Side-chain preferences of a minibinder against a YbaK-family target

The starting design was a helical minibinder of 77 residues, set against the surface of a YbaK/aminoacyl-tRNA synthetase-associated domain-containing protein from Bacillota.

Starting design: SRREEIIAIARSVHEILRENGLDVSVEDLIEELEEKSDDKLNSLRVNVEEFRNGRPGIYMMVVLWWIYRRAKRRARR

Target: MRVNNLRAQYIEFNNSFHTFEAAASEVKGSVNEFVKNICMIGEVGQLIVAIVKGEDRVSILRVSKVLNISHPRLITKKEVLEATGYPAGAVPSFGFEAIFLIDKKVTELEFVYTSGGSFNSLVKIHIRELLKANKGVVKRIRE

A model of the two together, with the target as the first chain:
């Protein structure tokens, strides 16, 4: 993933996030600005990405209500690479075709950290730039 | 009960840590988790469930590392 047209910082580390120690060593400080990208497949095969803070859980019921669709299912590990272009555990919050939903609490942050598309990278991005990049719908989608 | 939930979370965390080469007793994990708020325990439960069949994301790897380190420190008495 590349961020040349956005006010964002791509941060690449010497060590892979493959081990817990390596991840903690590279990510110093608070994790309160981290988001996770929960990928789902809708009834007609559409890729849906729900963006919530790391501490929160996505509500599939709220996702279905926001999009006015039947309950989507969670994407499988095998499907992630083909649907997003990124391996499971390394999916970023933008840079591929999907329906993006962004939880309201995430938009209360000035910036977030999300995956950079590999096991040794992060992207630090301001919320306004993230919304521009993914055209995300802002609603409460956390439980 | 809160205690039963803590034990369940500790066992799940222990399995994940052990599978990744991190050795710490379930008892020390229980003691570390007893100090956490109910909100933090609920978040941990959800995150453990979310990556059970996949690789954890960076957020969860960092969180579990610090739980492990604090629990390991307890093992020194």
């Amino acid at each position: 993933m590349r961020v040349n047209n956005l006010r964002a910082q791509y941060i690449e580390f010497n060590n892979s996030f493959h081990t817990f120690e390596a991840a903690a060593s590279e990510v110093k400080g608070s994790v309160n600005e981290f988001v996770k990208n929960i990928c789902m497949i809708g009834e007609v095969g559409q890729l849906i990405v729900a963006i919530v803070k790391g501490e929160d859980r996505v509500s599939i019921l709220r996702v279905s209500k926001v999009l006015n669709i039947s309950h989507p299912r969670l994407i499988t590990k095998k499907e992630v690479l083909e649907a997003t272009g990124y391996p499971a555990g390394a999916v970023p919050s933008f840079g591929f075709e999907a329906i993006f939903l962004i939880d309201k609490k995430v938009t209360e942050l000035e910036f977030v950290y999300t995956s950079g598309g590999s096991f040794n990278s992060l992207v630090k991005i301001h919320i306004r730039e993230l919304l521009k990049a993914n055209k995300g719908v802002v609603k409460r989608i956390r439980e | 009960s809160r205690r039963e939930e803590i034990i369940a979370i500790a066992r799940s965390v222990h399995e994940i840590l052990r599978e990744n080469g991190l050795d710490v007793s379930v008892e020390d994990l229980i003691e570390e988790l007893e100090e956490k708020s109910d909100d933090k325990l609920n978040s941990l439960r959800v995150n453990v469930e979310e990556f059970r069949n996949g690789r954890p994301g960076i957020y969860m790897m960092v969180v579990l590392w610090w739980i492990y380190r604090r629990a390991k420190r307890r093992a020194r008495r």

The binder's fourth helix laid I58, Y59, M61, V62, L64 and W65 across a largely hydrophobic patch that included target F20, A23, A24, V31 and F34. Binder L17, N20, L22 and P56 also gathered around target F20. The third helix made more polar contacts, with S43, V46, N47 and E50 facing target K36, G54, E55 and R57. All complexes were modelled, and every binding outcome is a prediction drawn from those models. Each mutant carried one edit and was compared with the reference, the best design up to that point.

For W65K, the prediction was far worse binding. The tryptophan, on the fourth helix, had covered target F20, E21 and A24, whereas the lysine mutant could not be placed on the target reliably. A slender, charged chain was presumably a poor substitute for a broad ring, even with target E21 nearby.

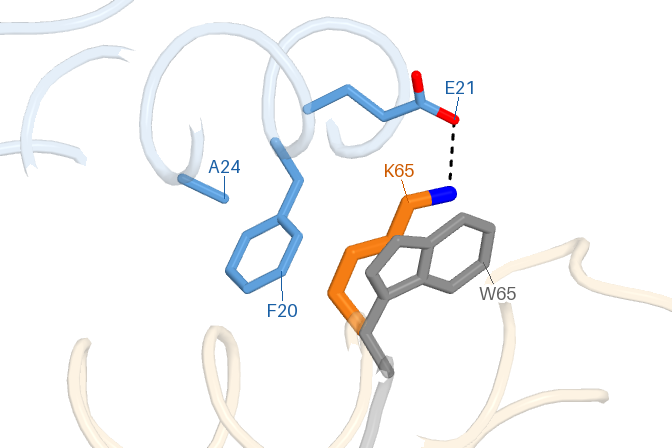
Binder edit W65K beside target F20, E21 and A24, with the old side chain in gray, the new one in orange and target residues in blue. These views use one predicted model apiece and draw its polar contacts as dashes; only those that persist from model to model count as bonds in the text.

The Y59V mutant was dropped, being predicted to bind far more weakly. The tyrosine had reached from the fourth helix to target V31, F34 and G54, and with valine no dependable binding arrangement emerged. The short, branched side chain probably could not span that surface.

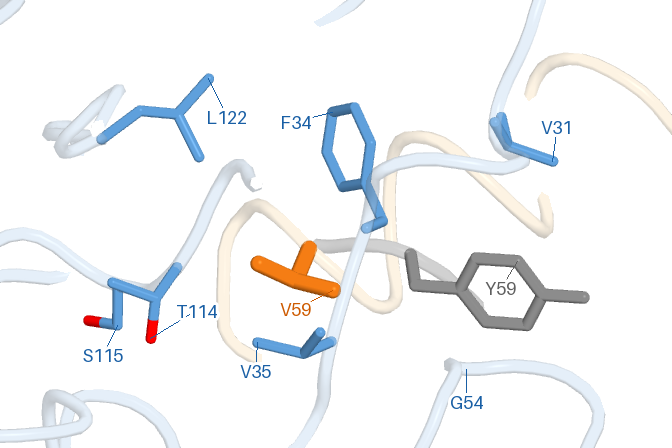
Binder edit Y59V among target residues including V31, F34 and G54.

With N53Q, predicted engagement remained about steady, and the reference stood. The asparagine, on the third helix, only grazed target K77, and the glutamine found no lasting partner, as might be expected at the margin of an interface.

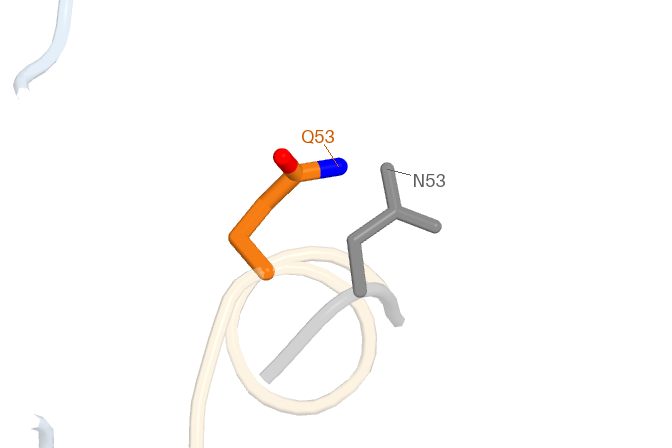
Binder edit N53Q, with no target residue near enough to be drawn.

In a word, the predicted binding of Y59F was worse. Phenylalanine kept the contacts with target V31, F34 and G54, and binder W66 gained one with target A24. The milder penalty than with valine suggested that the ring did much of the work, although no specific contact accounted for the value of the hydroxyl.

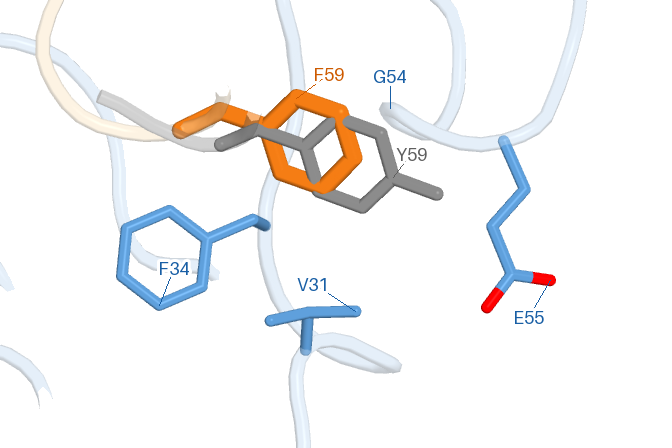
Binder edit Y59F beside target V31, F34, G54 and E55.

The R55Q mutant was kept as the new reference, with better predicted binding. In the loop before the fourth helix, arginine had rested on target F119. Glutamine instead lay against target I38 and hydrogen-bonded to the backbone of C39. Its neutral amide appeared well suited to the exposed backbone of this target strand.

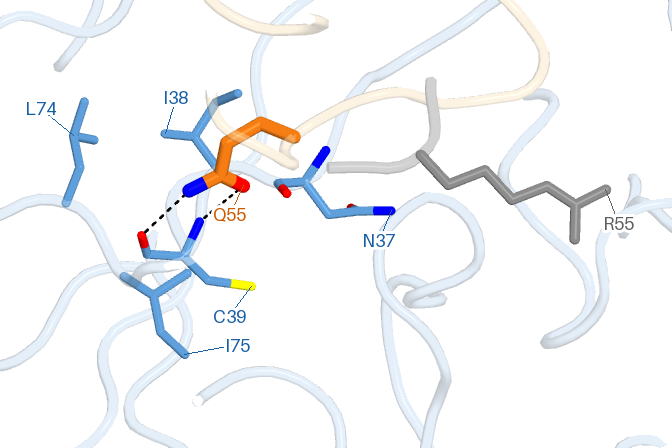
Binder edit R55Q near target I38, C39, L74 and I75, with the old binder laid onto the new pose.

With M61K, engagement was predicted to weaken. Methionine had fitted against target T19, F20 and A23 from the fourth helix. Lysine retained only F20 of these and bonded to the backbone of target F119. The new hydrogen bond apparently did not repay the loss of nonpolar packing.

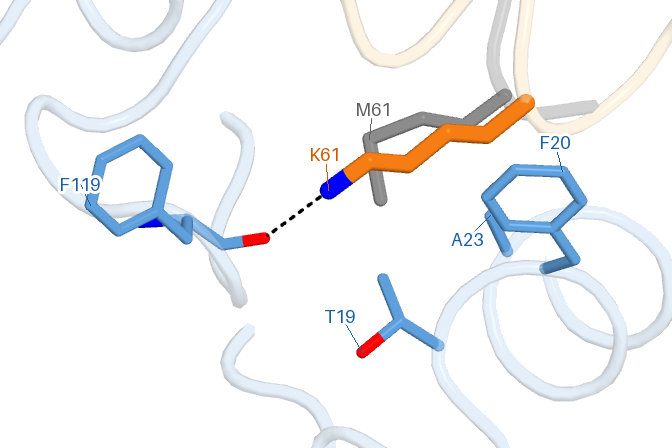
Binder edit M61K beside target T19, F20, A23 and F119.

The verdict on P56G was better predicted binding, and it joined R55Q in the reference. By this stage the loop proline only brushed target G89 and A90, and glycine did the same, so the contacts did not explain the gain. Greater backbone freedom may have let the loop settle more comfortably.

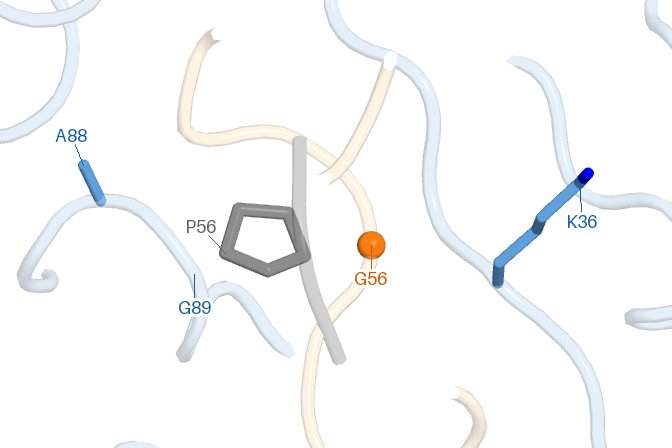
Binder edit P56G near target K36, A88 and G89.

The W65L mutant was set aside for weaker predicted binding. Leucine still touched target F20, E21 and A24, but binder M61 lost target T19 and binder V62 lost target A23 and A24, while binder I58 gained target S115. The smaller side chain seemed to seat the fourth helix less well.

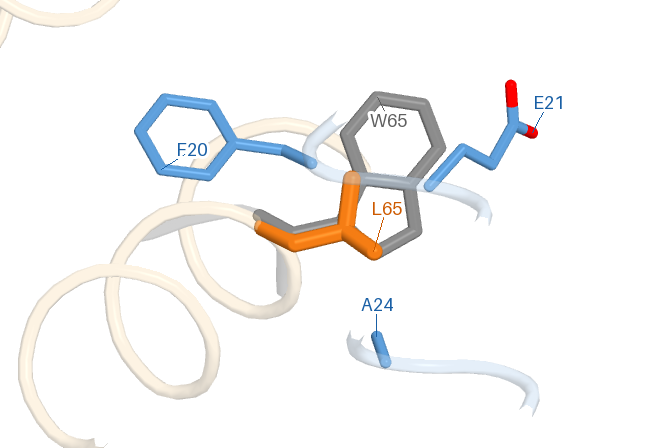
Binder edit W65L against target F20, E21 and A24.

With W66R, predicted engagement strengthened, and the edit was carried forward with the previous two. On the fourth helix, tryptophan had merely leaned on target G29, whereas arginine hydrogen-bonded to its backbone. Binder I58 also gained packing on target F13 and S115 and a backbone hydrogen bond to S115, although binder V62 lost target V27. A long donor side chain plausibly suited the target loop better than a bulky ring.

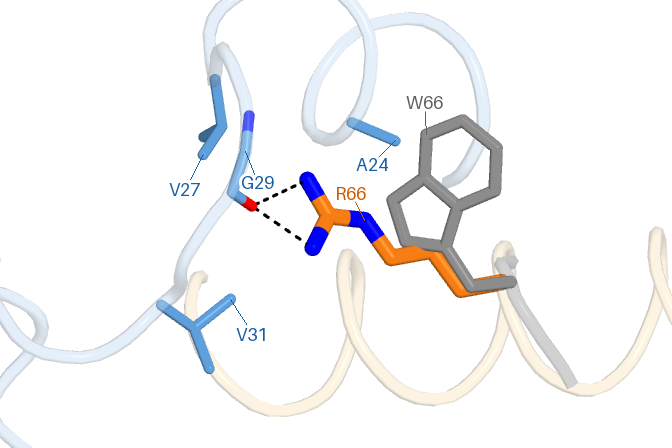
Binder edit W66R near target A24, V27, G29 and V31.

Put briefly, Q55F was worse in predicted binding. In the reference, glutamine bonded to the backbone of both target C39 and I75. Phenylalanine packed on target I38, C39, L74 and I75 but could make neither bond, and binder I58 lost its bond to target S115. Despite a new backbone bond from binder R52 to target K77, wider packing seemed not to replace the amide.

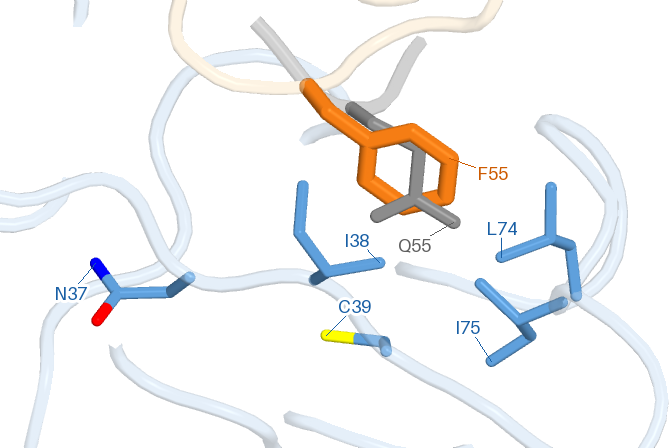
Binder edit Q55F among target N37, I38, C39, L74 and I75.

The G57L mutant was discarded, as it was expected to bind less well. The loop glycine had scarcely met target G89 and S115. Leucine packed on target G89 and F119, but binder Q55 lost its bond to target I75, and binder N20 and L22 lost target H18. The added bulk probably displaced neighbouring contacts.

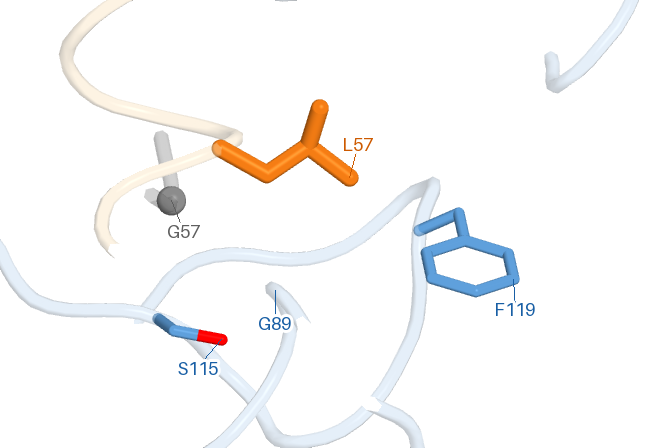
Binder edit G57L beside target G89, S115 and F119.

With L17F, modelled engagement declined. Both side chains packed on target F20 from the first helix, and binder I16 joined in. However, binder S43, E50 and M61 lost packing on target E55, K36 and A23, respectively, suggesting that the larger ring shifted the binder as a whole.

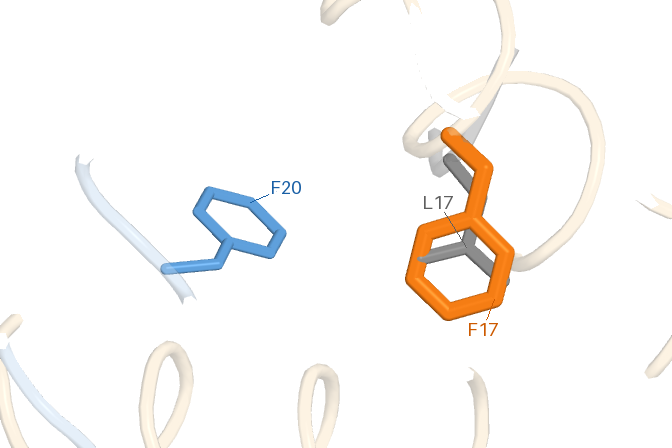
Binder edit L17F against target F20.

The prediction for L64E could be summed up as far worse. Glutamate still reached target F20 from the fourth helix, and the only contact lost was the bond from binder I58 to target S115. The likelier cost was placing a carboxylate against an aromatic ring, among the binder's own hydrophobic residues.

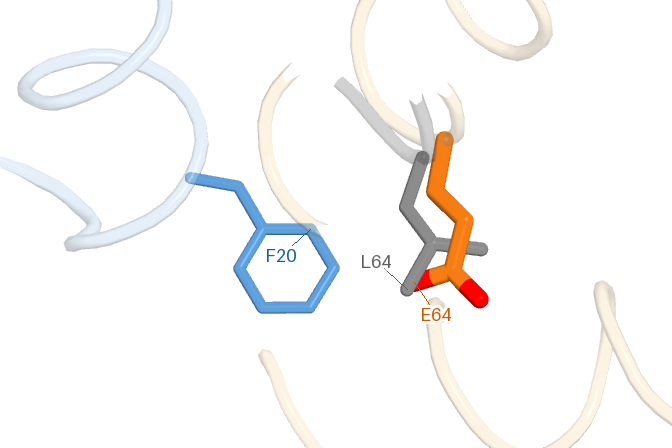
Binder edit L64E against target F20.

The N47P mutant was rejected, with far poorer predicted binding. Asparagine had hydrogen-bonded to target K36 and the backbone of target G54. Proline held no stable contact, and binder S43 came away from target E55. Besides removing the amide, proline probably distorted the third helix.

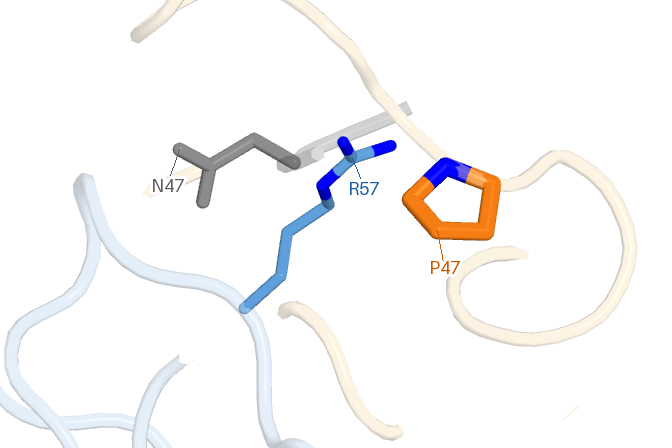
Binder edit N47P near target R57, with the old binder laid onto the new pose.

With W65F, engagement was expected to fade. Phenylalanine preserved the contacts with target F20, E21 and A24, but binder N20, I58 and M61 lost interactions with target H18, S115 and A23, respectively, while binder I16 and V62 gained some packing. Taken with lysine and leucine, this implied that the full breadth of tryptophan mattered, beyond aromatic character alone.

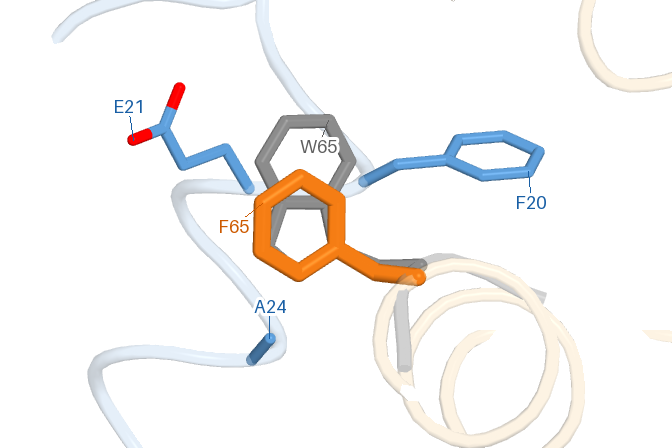
Binder edit W65F against target F20, E21 and A24.

In short, V46A was far worse in predicted affinity. Alanine still touched target R57 from the third helix, but binder I58 lost both its packing and its bond with target S115. Valine may have been a necessary support against the arginine side chain, though the local contacts did not explain so large an effect.

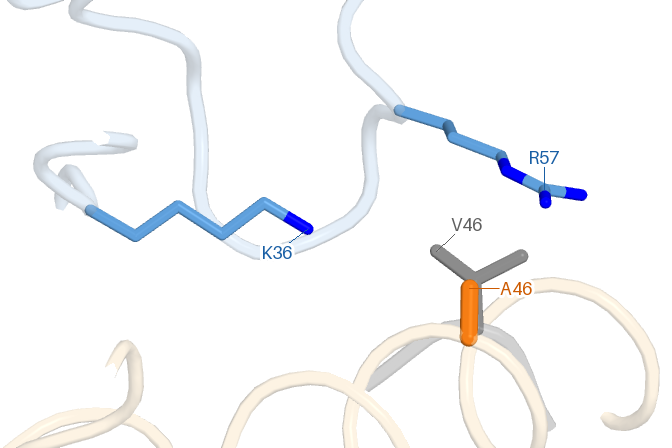
Binder edit V46A near target K36 and R57.

The N47D mutant was not retained, its predicted binding being far weaker. Aspartate formed a salt bridge with target K36 but lost the bond to the backbone of target G54, and binder S43 again left target E55. Since neither aspartate nor proline can donate a side-chain hydrogen bond, that ability was probably what the position required.

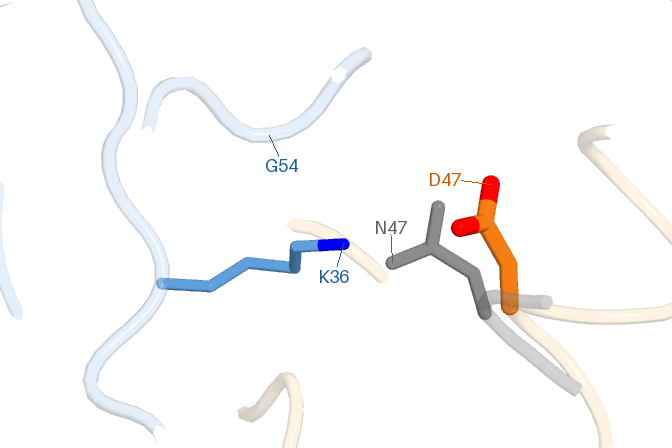
Binder edit N47D beside target K36 and G54.

With E50H, predicted engagement fell sharply. Glutamate, on the third helix, had packed on target K36 and I38 and formed a salt bridge with K36, whereas histidine only skimmed target I38 and L74. Binder D39 and S43 gained polar contacts with target R57, but these apparently could not make up for the lost charge pair.

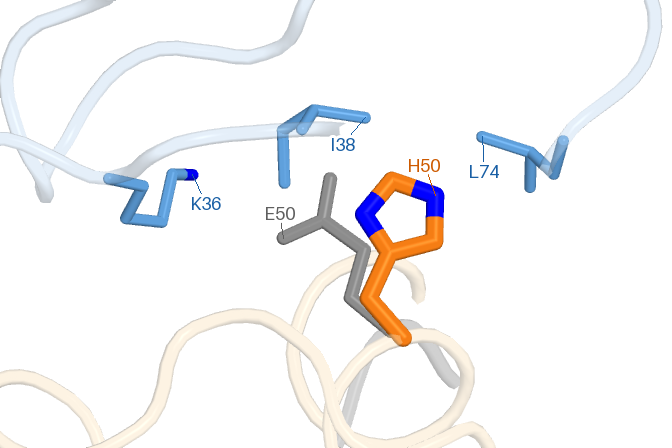
Binder edit E50H near target K36, I38 and L74.

The best design overall combined R55Q, P56G and W66R. It was predicted to bind far better than the starting design, and its interface was modelled with confidence.

Final design: SRREEIIAIARSVHEILRENGLDVSVEDLIEELEEKSDDKLNSLRVNVEEFRNGQGGIYMMVVLWRIYRRAKRRARR

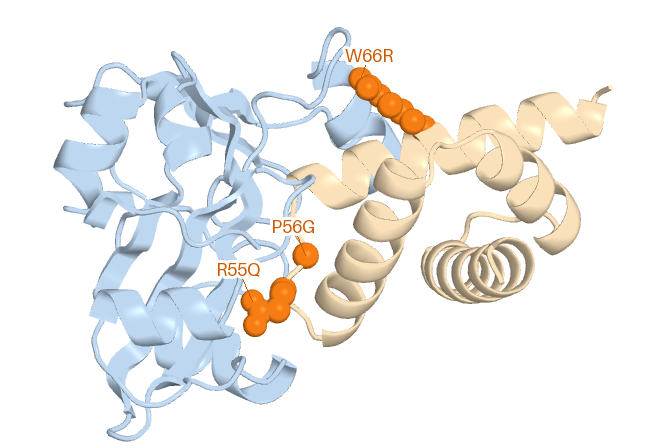
The whole final complex, with the target in pale blue, the binder in pale orange and the side chains that differ from the start as orange spheres.

Overall, the predictions favored a close-fitting hydrophobic face on the binder's fourth helix. W65, M61 and L64, helped by L17 from the first helix, enclosed target F20, while Y59 covered target V31 and F34. I58 and V62 also packed here but were not varied. Around this core, the models preferred an amide at binder position 47 for target K36 and G54, an acid at 50 for target K36, and valine at 46 against target R57. They also favored glutamine at 55 and arginine at 66 for bonding to exposed target backbone, and glycine at 56 and 57 in the loop.

The predictions argued against charges on the hydrophobic face, smaller side chains at binder positions 46, 59 and 65, extra bulk at 17 and 57, and replacing the polar residues at 47, 50 and 55 with ones unable to make the same bonds. An added contact or salt bridge was not enough when existing hydrogen bonds were lost with it.